Tuning a minibinder against a vitamin K epoxide reductase family protein

The target is a vitamin K epoxide reductase family protein from Actinomycetes, possibly just one domain of it: MRIGRRSTPEAARLSMRFRAGGGPALARQRATVVSALVASAALSTVGCYQLGLIRHLPDPPLPMFDSDTVDASGEAYVVGRTPDGIAAAASAMATAALAVWGGPGVRRPKLLRVLTAIKATGDATGAVLLFVEQLQTHRKLCSWCTLASLAHLVTVPLTLPEALRD

The starting binder has 73 residues: NKFQKILIAALGAIFSLYSKASELEDKLYEIENKGDGSPEEEERLEKELKKMKKEMLEMTFMMQIFLIKYLLE

In silico complex, binder last:
Amino acid sequence: MRIGRRSTPEAARLSMRFRAGGGPALARQRATVVSALVASAALSTVGCYQLGLIRHLPDPPLPMFDSDTVDASGEAYVVGRTPDGIAAAASAMATAALAVWGGPGVRRPKLLRVLTAIKATGDATGAVLLFVEQLQTHRKLCSWCTLASLAHLVTVPLTLPEALRD
Amino acid sequence: NKFQKILIAALGAIFSLYSKASELEDKLYEIENKGDGSPEEEERLEKELKKMKKEMLEMTFMMQIFLIKYLLE
């Protein structure tokens, strides 16, 4: 009978992982955390530039990207005193903290899953609004802000199934 | 759990600093619009604001490092 036999320590870990939280729910949770971390790191880099701690934001070699122009402009600070790169980075870390709160995968309380989805949707909405503003004002994109926006957009389909489960 | 408590405490501290920084920004904006502040007061407020934002940034980096360590474990 092969069910009771473990061939490697790896197989035992996989079995415990499934019993602890369920594979898909845990995968979504981990992906949400990684995405929020990516957003936070990108926005923290922008924050460093905005404070004068670094003098240049590297961009991909594409003509649409000019992070220095977008993030140094008065419009980057004026609308609602945001977007402030530092505040946005902190908000992304709040999303990551919510995503890990309450334990692995399906064991998380529904309240935390719903709050995470609400926060992720808010992050994505704000990212889209700021993305449109960049294009209207500068006709250029901040590559770091674009990365953060994509990461926020990814968190919505990752968190919504968990919020609607049960 | 100790790790989750540290994250929540750090987030609380960051949002407290953000609230104070926002208050200073409002004050600085009002002084600039009315033009009734001294250059010394404006410079002092700008330095304090920058210091608060640096602290927020440092705490955010520390939280990123802690969470990365958690994911690698």

The binder lays two helices against a largely nonpolar helical surface of the target, roughly residues 30 to 51 and 86 to 100. The target's loop around R81 lies at one end of this site and its W101 at the other. All structures and binding outcomes here come from a prediction model, with no laboratory test behind them. Each variant mutates the baseline, meaning the best binder so far.

What happens with Q4K and Y18F? On the binder's first helix, Q4 rests against the target's W101 and Y18 against its A87. The variant is predicted to bind worse, and the model cannot place it reliably. Either the added charge or the missing hydroxyl could be responsible.

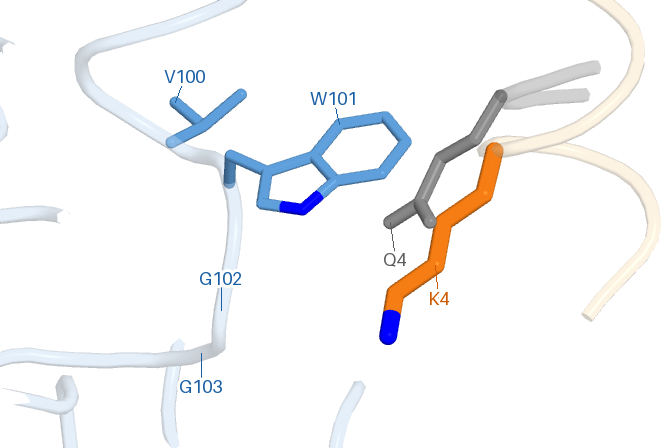
Q4K near the target's V100, W101 and G102, with the old side chain gray, the new one orange and target residues blue, as in all the close-ups. Only one of the repeated predictions is pictured each time, with dashes for its possible hydrogen bonds; the text goes by what most predictions agree on, which may be fewer bonds.

What does reversing a charge with K53E do? K53, on the second helix, touches the target's L51 and I86 and forms a salt bridge with its D84. By the model, binding becomes less likely. No dependable structure emerges, but the glutamate probably replaces attraction to D84 with repulsion.

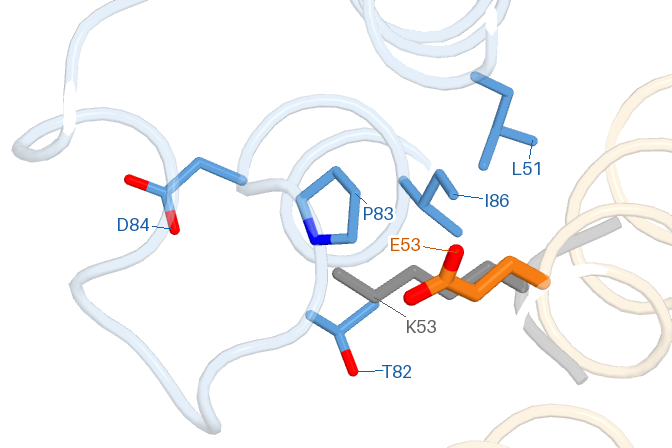
K53E with the target's L51, D84 and I86.

How do I8E, Q64M and L67Q fare together? I8 touches the target's W101. On the second helix, Q64 sits among the target's L37, A41 and M93 and hydrogen bonds to S40 and S44, while L67 meets V33, L37, M93, A96 and V100. Predicted binding is worse, with no settled position for the binder. Methionine cannot reproduce glutamine's hydrogen bonds, and the other mutations put polar groups against greasy surface, so any of them may contribute.

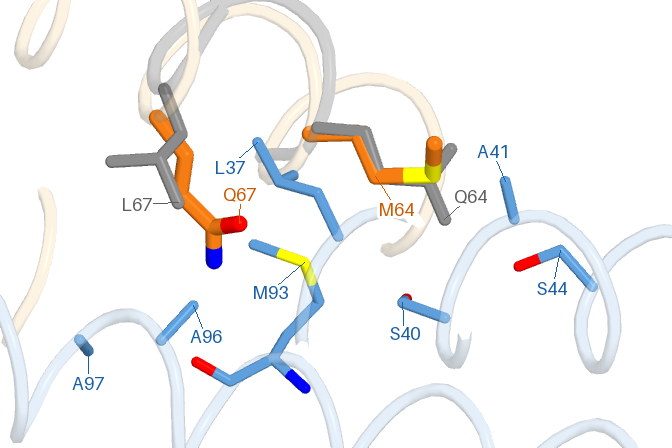
L67Q and Q64M laid onto the earlier design's pose, near the target's L37, S40, S44 and M93.

What about Q4A alone, which trims the side chain lying against the target's W101? The model finds binding about as likely as before, and the baseline stays. Alanine makes no lasting contact, suggesting that the glutamine contributes little at this stage.

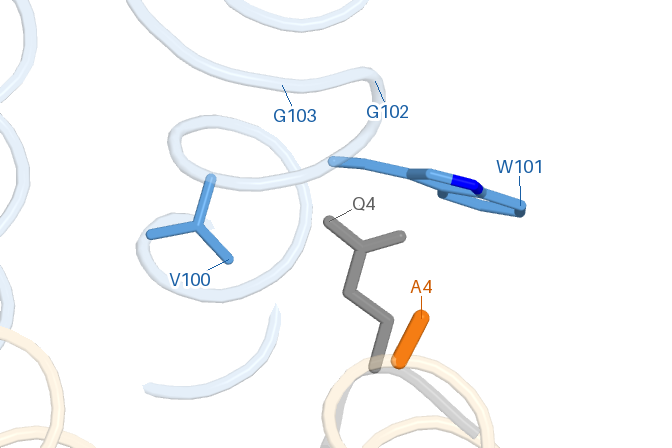
Q4A beside the target's V100, W101 and G102.

Where do F15Y, T60W and Q64A lead? F15, on the first helix, has no regular partner. T60, on the second, touches the target's A89, and Q64 bonds to its S40 and S44. This variant is predicted to bind worse and cannot be positioned with confidence. Tryptophan may be too bulky for threonine's space, and alanine gives up the serine bonds, but the effects cannot be separated.

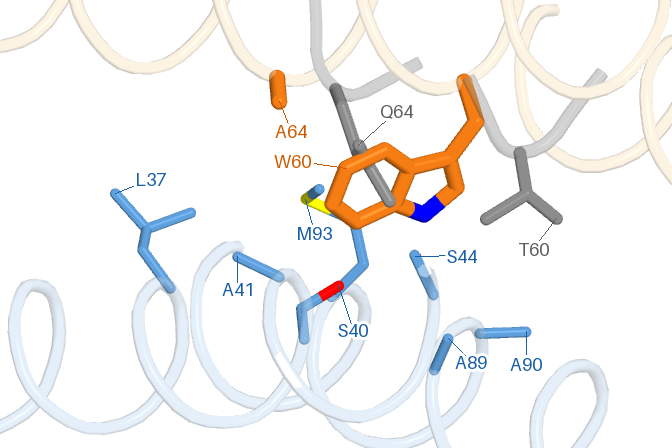
T60W and Q64A among the target's S40, S44, A89 and M93.

What comes of E25L with M63S? E25, on the first helix, sits near the like charge of the target's D84, and M63, on the second, lies against its M93. The pair is less likely to bind, by the model, and its placement is uncertain. Losing the nonpolar methionine contact may outweigh any relief from repulsion, or E25 may be useful in itself.

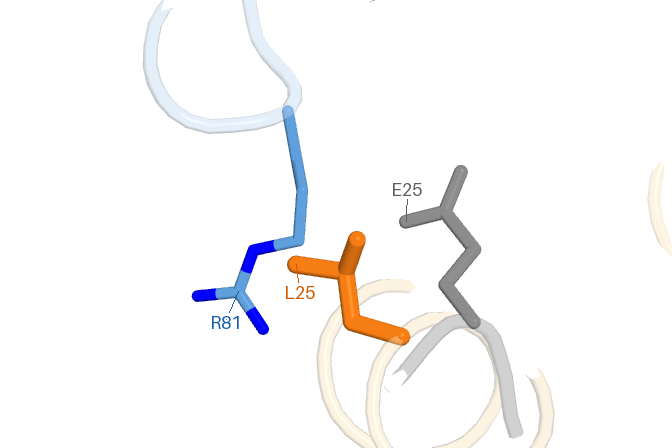
E25L laid onto the earlier design's pose, near the target's R81.

Does F3L make a difference? F3, near the start of the first helix, has no consistent contact with the target. The variant is predicted to bind better and becomes the baseline. The leucine has no regular partner either, though the binder's distant L71 now reaches the target's R30. The contacts do not explain the gain.

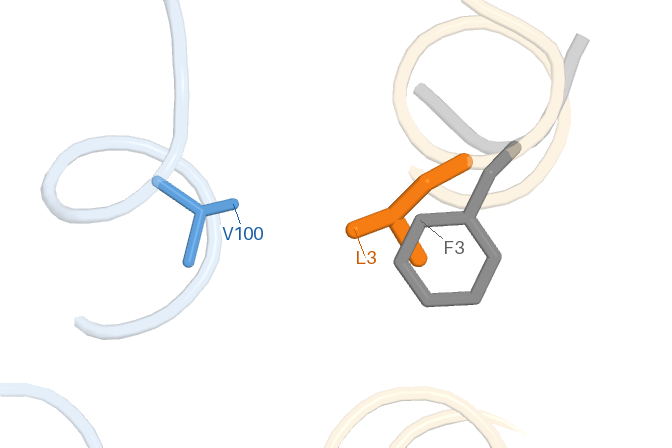
F3L near the target's V100.

And K50R with E73Q? K50, on the second helix, touches the target's L51 and hydrogen bonds to its backbone, while E73 sits at the binder's tail without a partner. Predicted binding improves, so both mutations are carried forward. Arginine keeps lysine's contacts, and the binder's Q4 gains a hydrogen bond to the backbone of the target's V100. Q73 remains unengaged, and it is unclear which mutation helps.

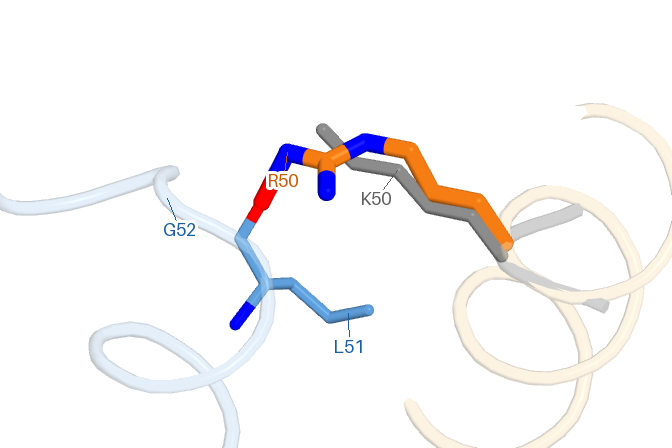
K50R beside the target's L51 and G52.

How does the model treat L7S, E25R and R50T? L7, on the first helix, touches the target's A97, E25 lies against its V79 and near D84, and R50 holds the backbone of its L51. The variant is predicted to bind far worse, with no trustworthy structure. Serine removes nonpolar surface, threonine may be too short to reach L51, and an arginine at 25 could repel the target's nearby R81.

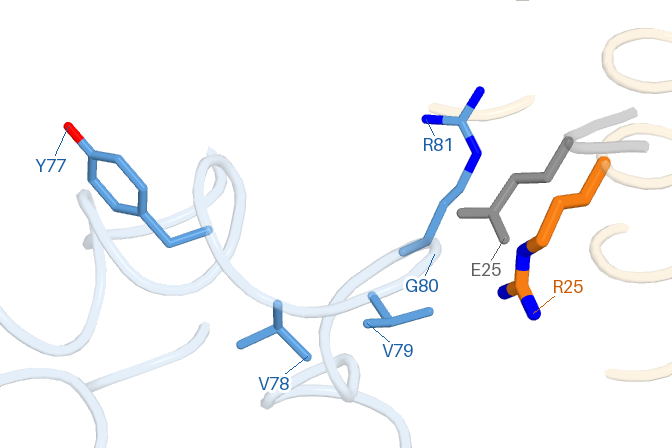
E25R alongside the target's V79, G80 and R81.

What follows from I8A and K53Q? I8 leans on the target's W101, and K53 has its salt bridge to D84 and contacts with L51 and I86. Predicted binding is essentially unchanged, and neither mutation is kept. Alanine still touches W101. Glutamine meets the target's L51 and P83 and bonds to the R81 backbone, while the binder's E25 moves away from D84 and bonds to the backbone of R81 and T82. These gains may offset the loss of the salt bridge and of the binder's Q4 bond and Y18 contact.

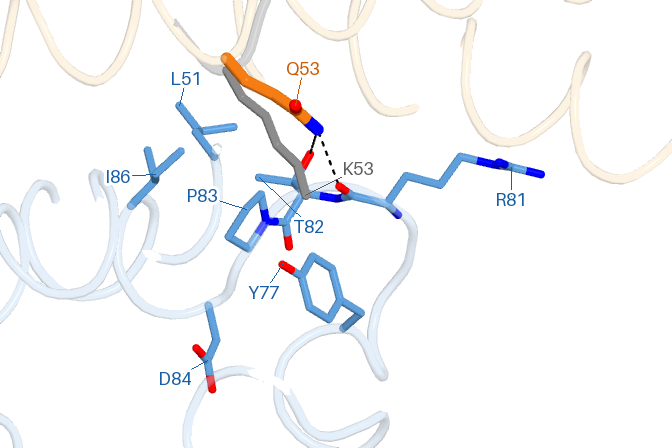
K53Q with the target's L51, R81, P83 and D84.

What is the effect of Q4D with K53H? Q4 touches the target's W101 and bonds to the V100 backbone, and K53 still pairs with the target's D84. By the model, this variant is more likely to bind, and it becomes the baseline. Aspartate keeps the W101 contact and bonds to the backbone of the target's G102. Histidine nestles among the target's L51, T82, P83 and I86, hydrogen bonding to T82. The binder's E25 again leaves D84 for the loop, and Y18 loses its contact. A ring with polar atoms plausibly suits this mixed pocket, though the credit cannot be divided between the mutations.

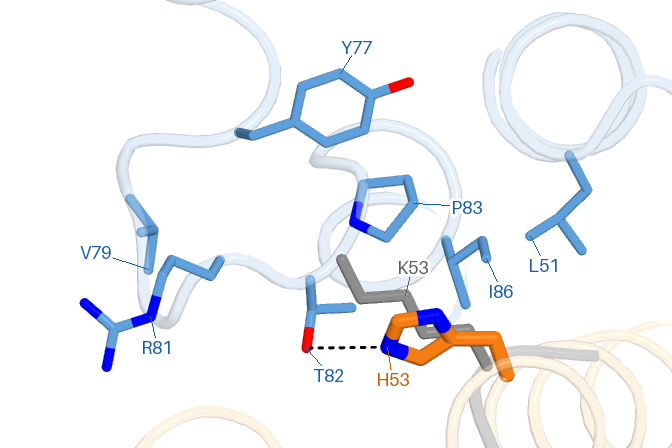
K53H among the target's L51, T82, P83 and I86.

How about L28I and M56H? L28, on the first helix, has no steady partner, while M56, on the second, rests on the target's I86. Predicted binding is far worse, and the binder finds no reliable position. A polar ring may suit I86 less well than flexible methionine, and isoleucine's branching could also disturb the first helix.

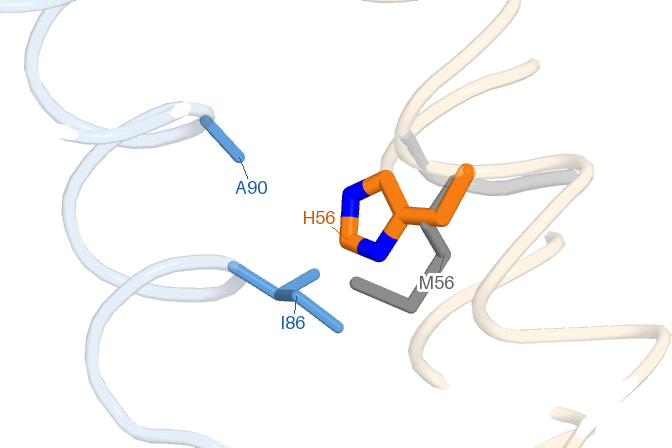
M56H near the target's I86 and A90.

What do I8A, S22M and Y29D do as a set? All lie on the first helix, where I8 touches the target's W101, S22 has no regular contact and Y29 lies against the target's R81. The set is predicted to bind better and is carried forward. A8 still meets W101, and M22 stays unengaged. D29 forms a salt bridge with R81, as the binder's E32 now does too, and the binder's L28 and L49 close in on that arginine, although E25 loses its bond to T82. Surrounding R81 with acids and nonpolar side chains is the likeliest explanation, but no variant tests Y29D alone.

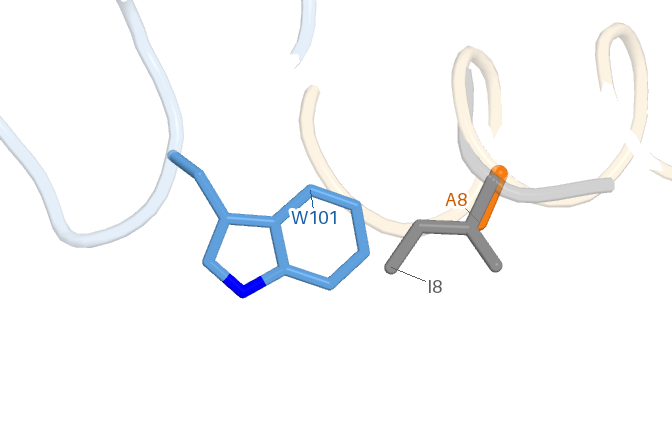
I8A next to the target's W101.

What happens when R50H, H53E and F61Y are combined? On the second helix, R50 now only grazes the target's L51, H53 fills the pocket by its T82 and P83, and F61 covers its S44 and C48. The model makes this variant far less likely to bind. H50 and Y61 keep much the same contacts, but E53 loses P83 and the hydrogen bond to T82. Elsewhere some contacts form, while the binder's I14 and I68 let go of the target's A90 and L37. Since K53E also lost on its own, an acid near the target's D84 is the leading suspect.

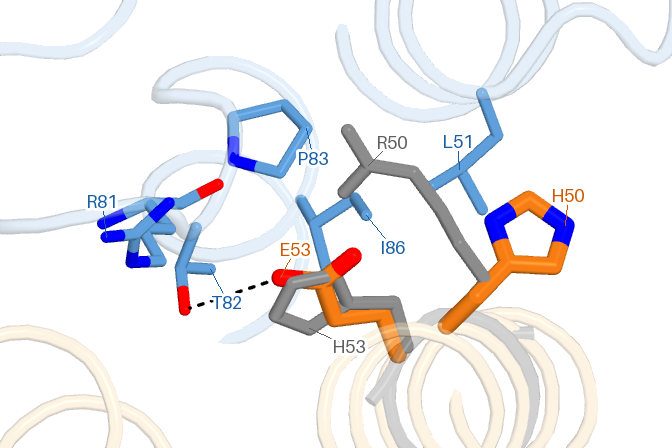
H53E and R50H with the target's L51, T82, P83 and I86.

How does M56H do alongside Y70V? M56 touches the target's I86, and Y70, late in the second helix, covers its V100. The variant is predicted to bind much worse. H56 meets both I86 and A90 on the target, and V70 touches P104 instead of V100. The binder's I14 and I68 again lose their contacts as others form. Histidine may fit this nonpolar patch poorly despite touching more of it, and valine may be too small to cover V100.

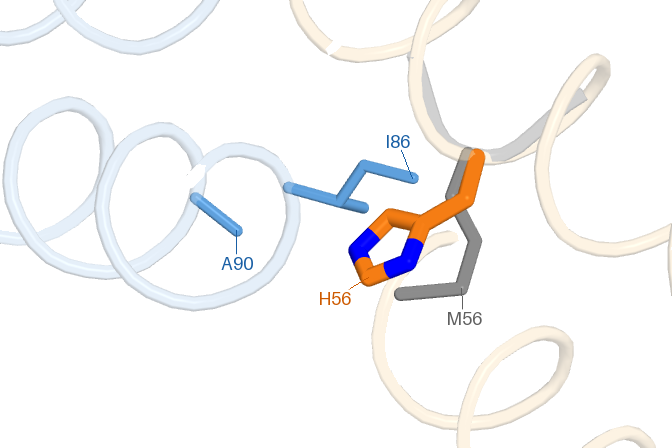
M56H with the target's I86 and A90.

What about E25S with M56H? E25 lies along the target's G80 and R81 and bonds to the R81 backbone, while M56 sits on I86. Predicted binding is worse, so the baseline stays. Serine keeps those loop contacts and hydrogen bonds to R81, but lacks the negative charge. H56 again meets I86 and A90, with similar shifts elsewhere. Every variant carrying M56H loses, which points to the histidine, although it is never tested alone.

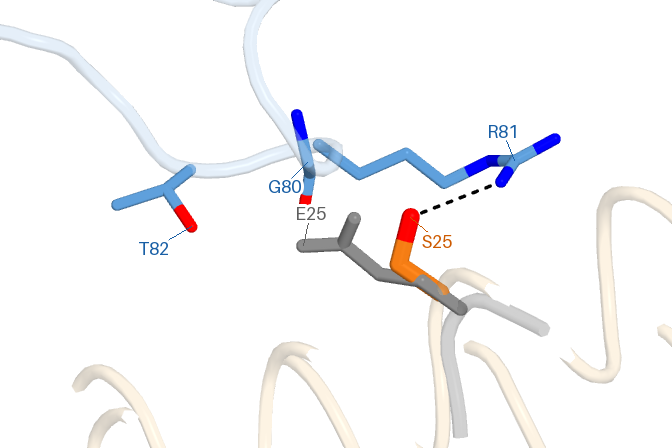
E25S beside the target's G80, R81 and T82.

The best design overall carries F3L, Q4D, I8A, S22M, Y29D, K50R, K53H and E73Q. It is predicted to bind far better than the start, and the model is confident in its interface. Its sequence is: NKLDKILAAALGAIFSLYSKAMELEDKLDEIENKGDGSPEEEERLEKELRKMHKEMLEMTFMMQIFLIKYLLQ

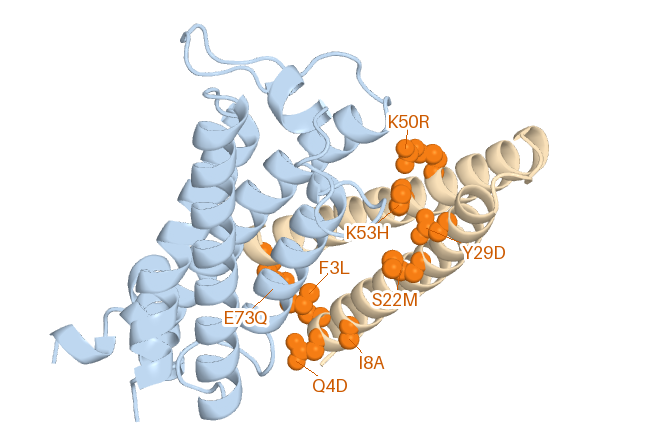
The final complex, with the target pale blue, the binder pale orange and side chains that differ from the start as orange spheres.

The predictions favor a mostly nonpolar binder face with well-placed polar groups. On the second helix, M56 and M63 cover the target's I86 and M93, L57 and F61 cover its S44 and C48, and L67, I68, Y70 and L71 take the surface around its V33, L37 and V100. Among them sit a compact T60 against the target's A89 and Q64, hydrogen bonded to its S40 and S44. On the first helix, L7, L11 and I14 lie over the target's alanines, and alanine at position 8 appears sufficient beside W101.

At the edges, the model favors acids at binder positions 25, 29 and 32 around the target's R81, histidine at 53 against its T82 and P83, and aspartate at 4 by its G102. The clearest thing to avoid is glutamate at 53. Histidine at 56, replacing Q64 or E25, and polar substitutions at 7, 63 or 67 also accompany predicted losses, though only ever in combination with other mutations.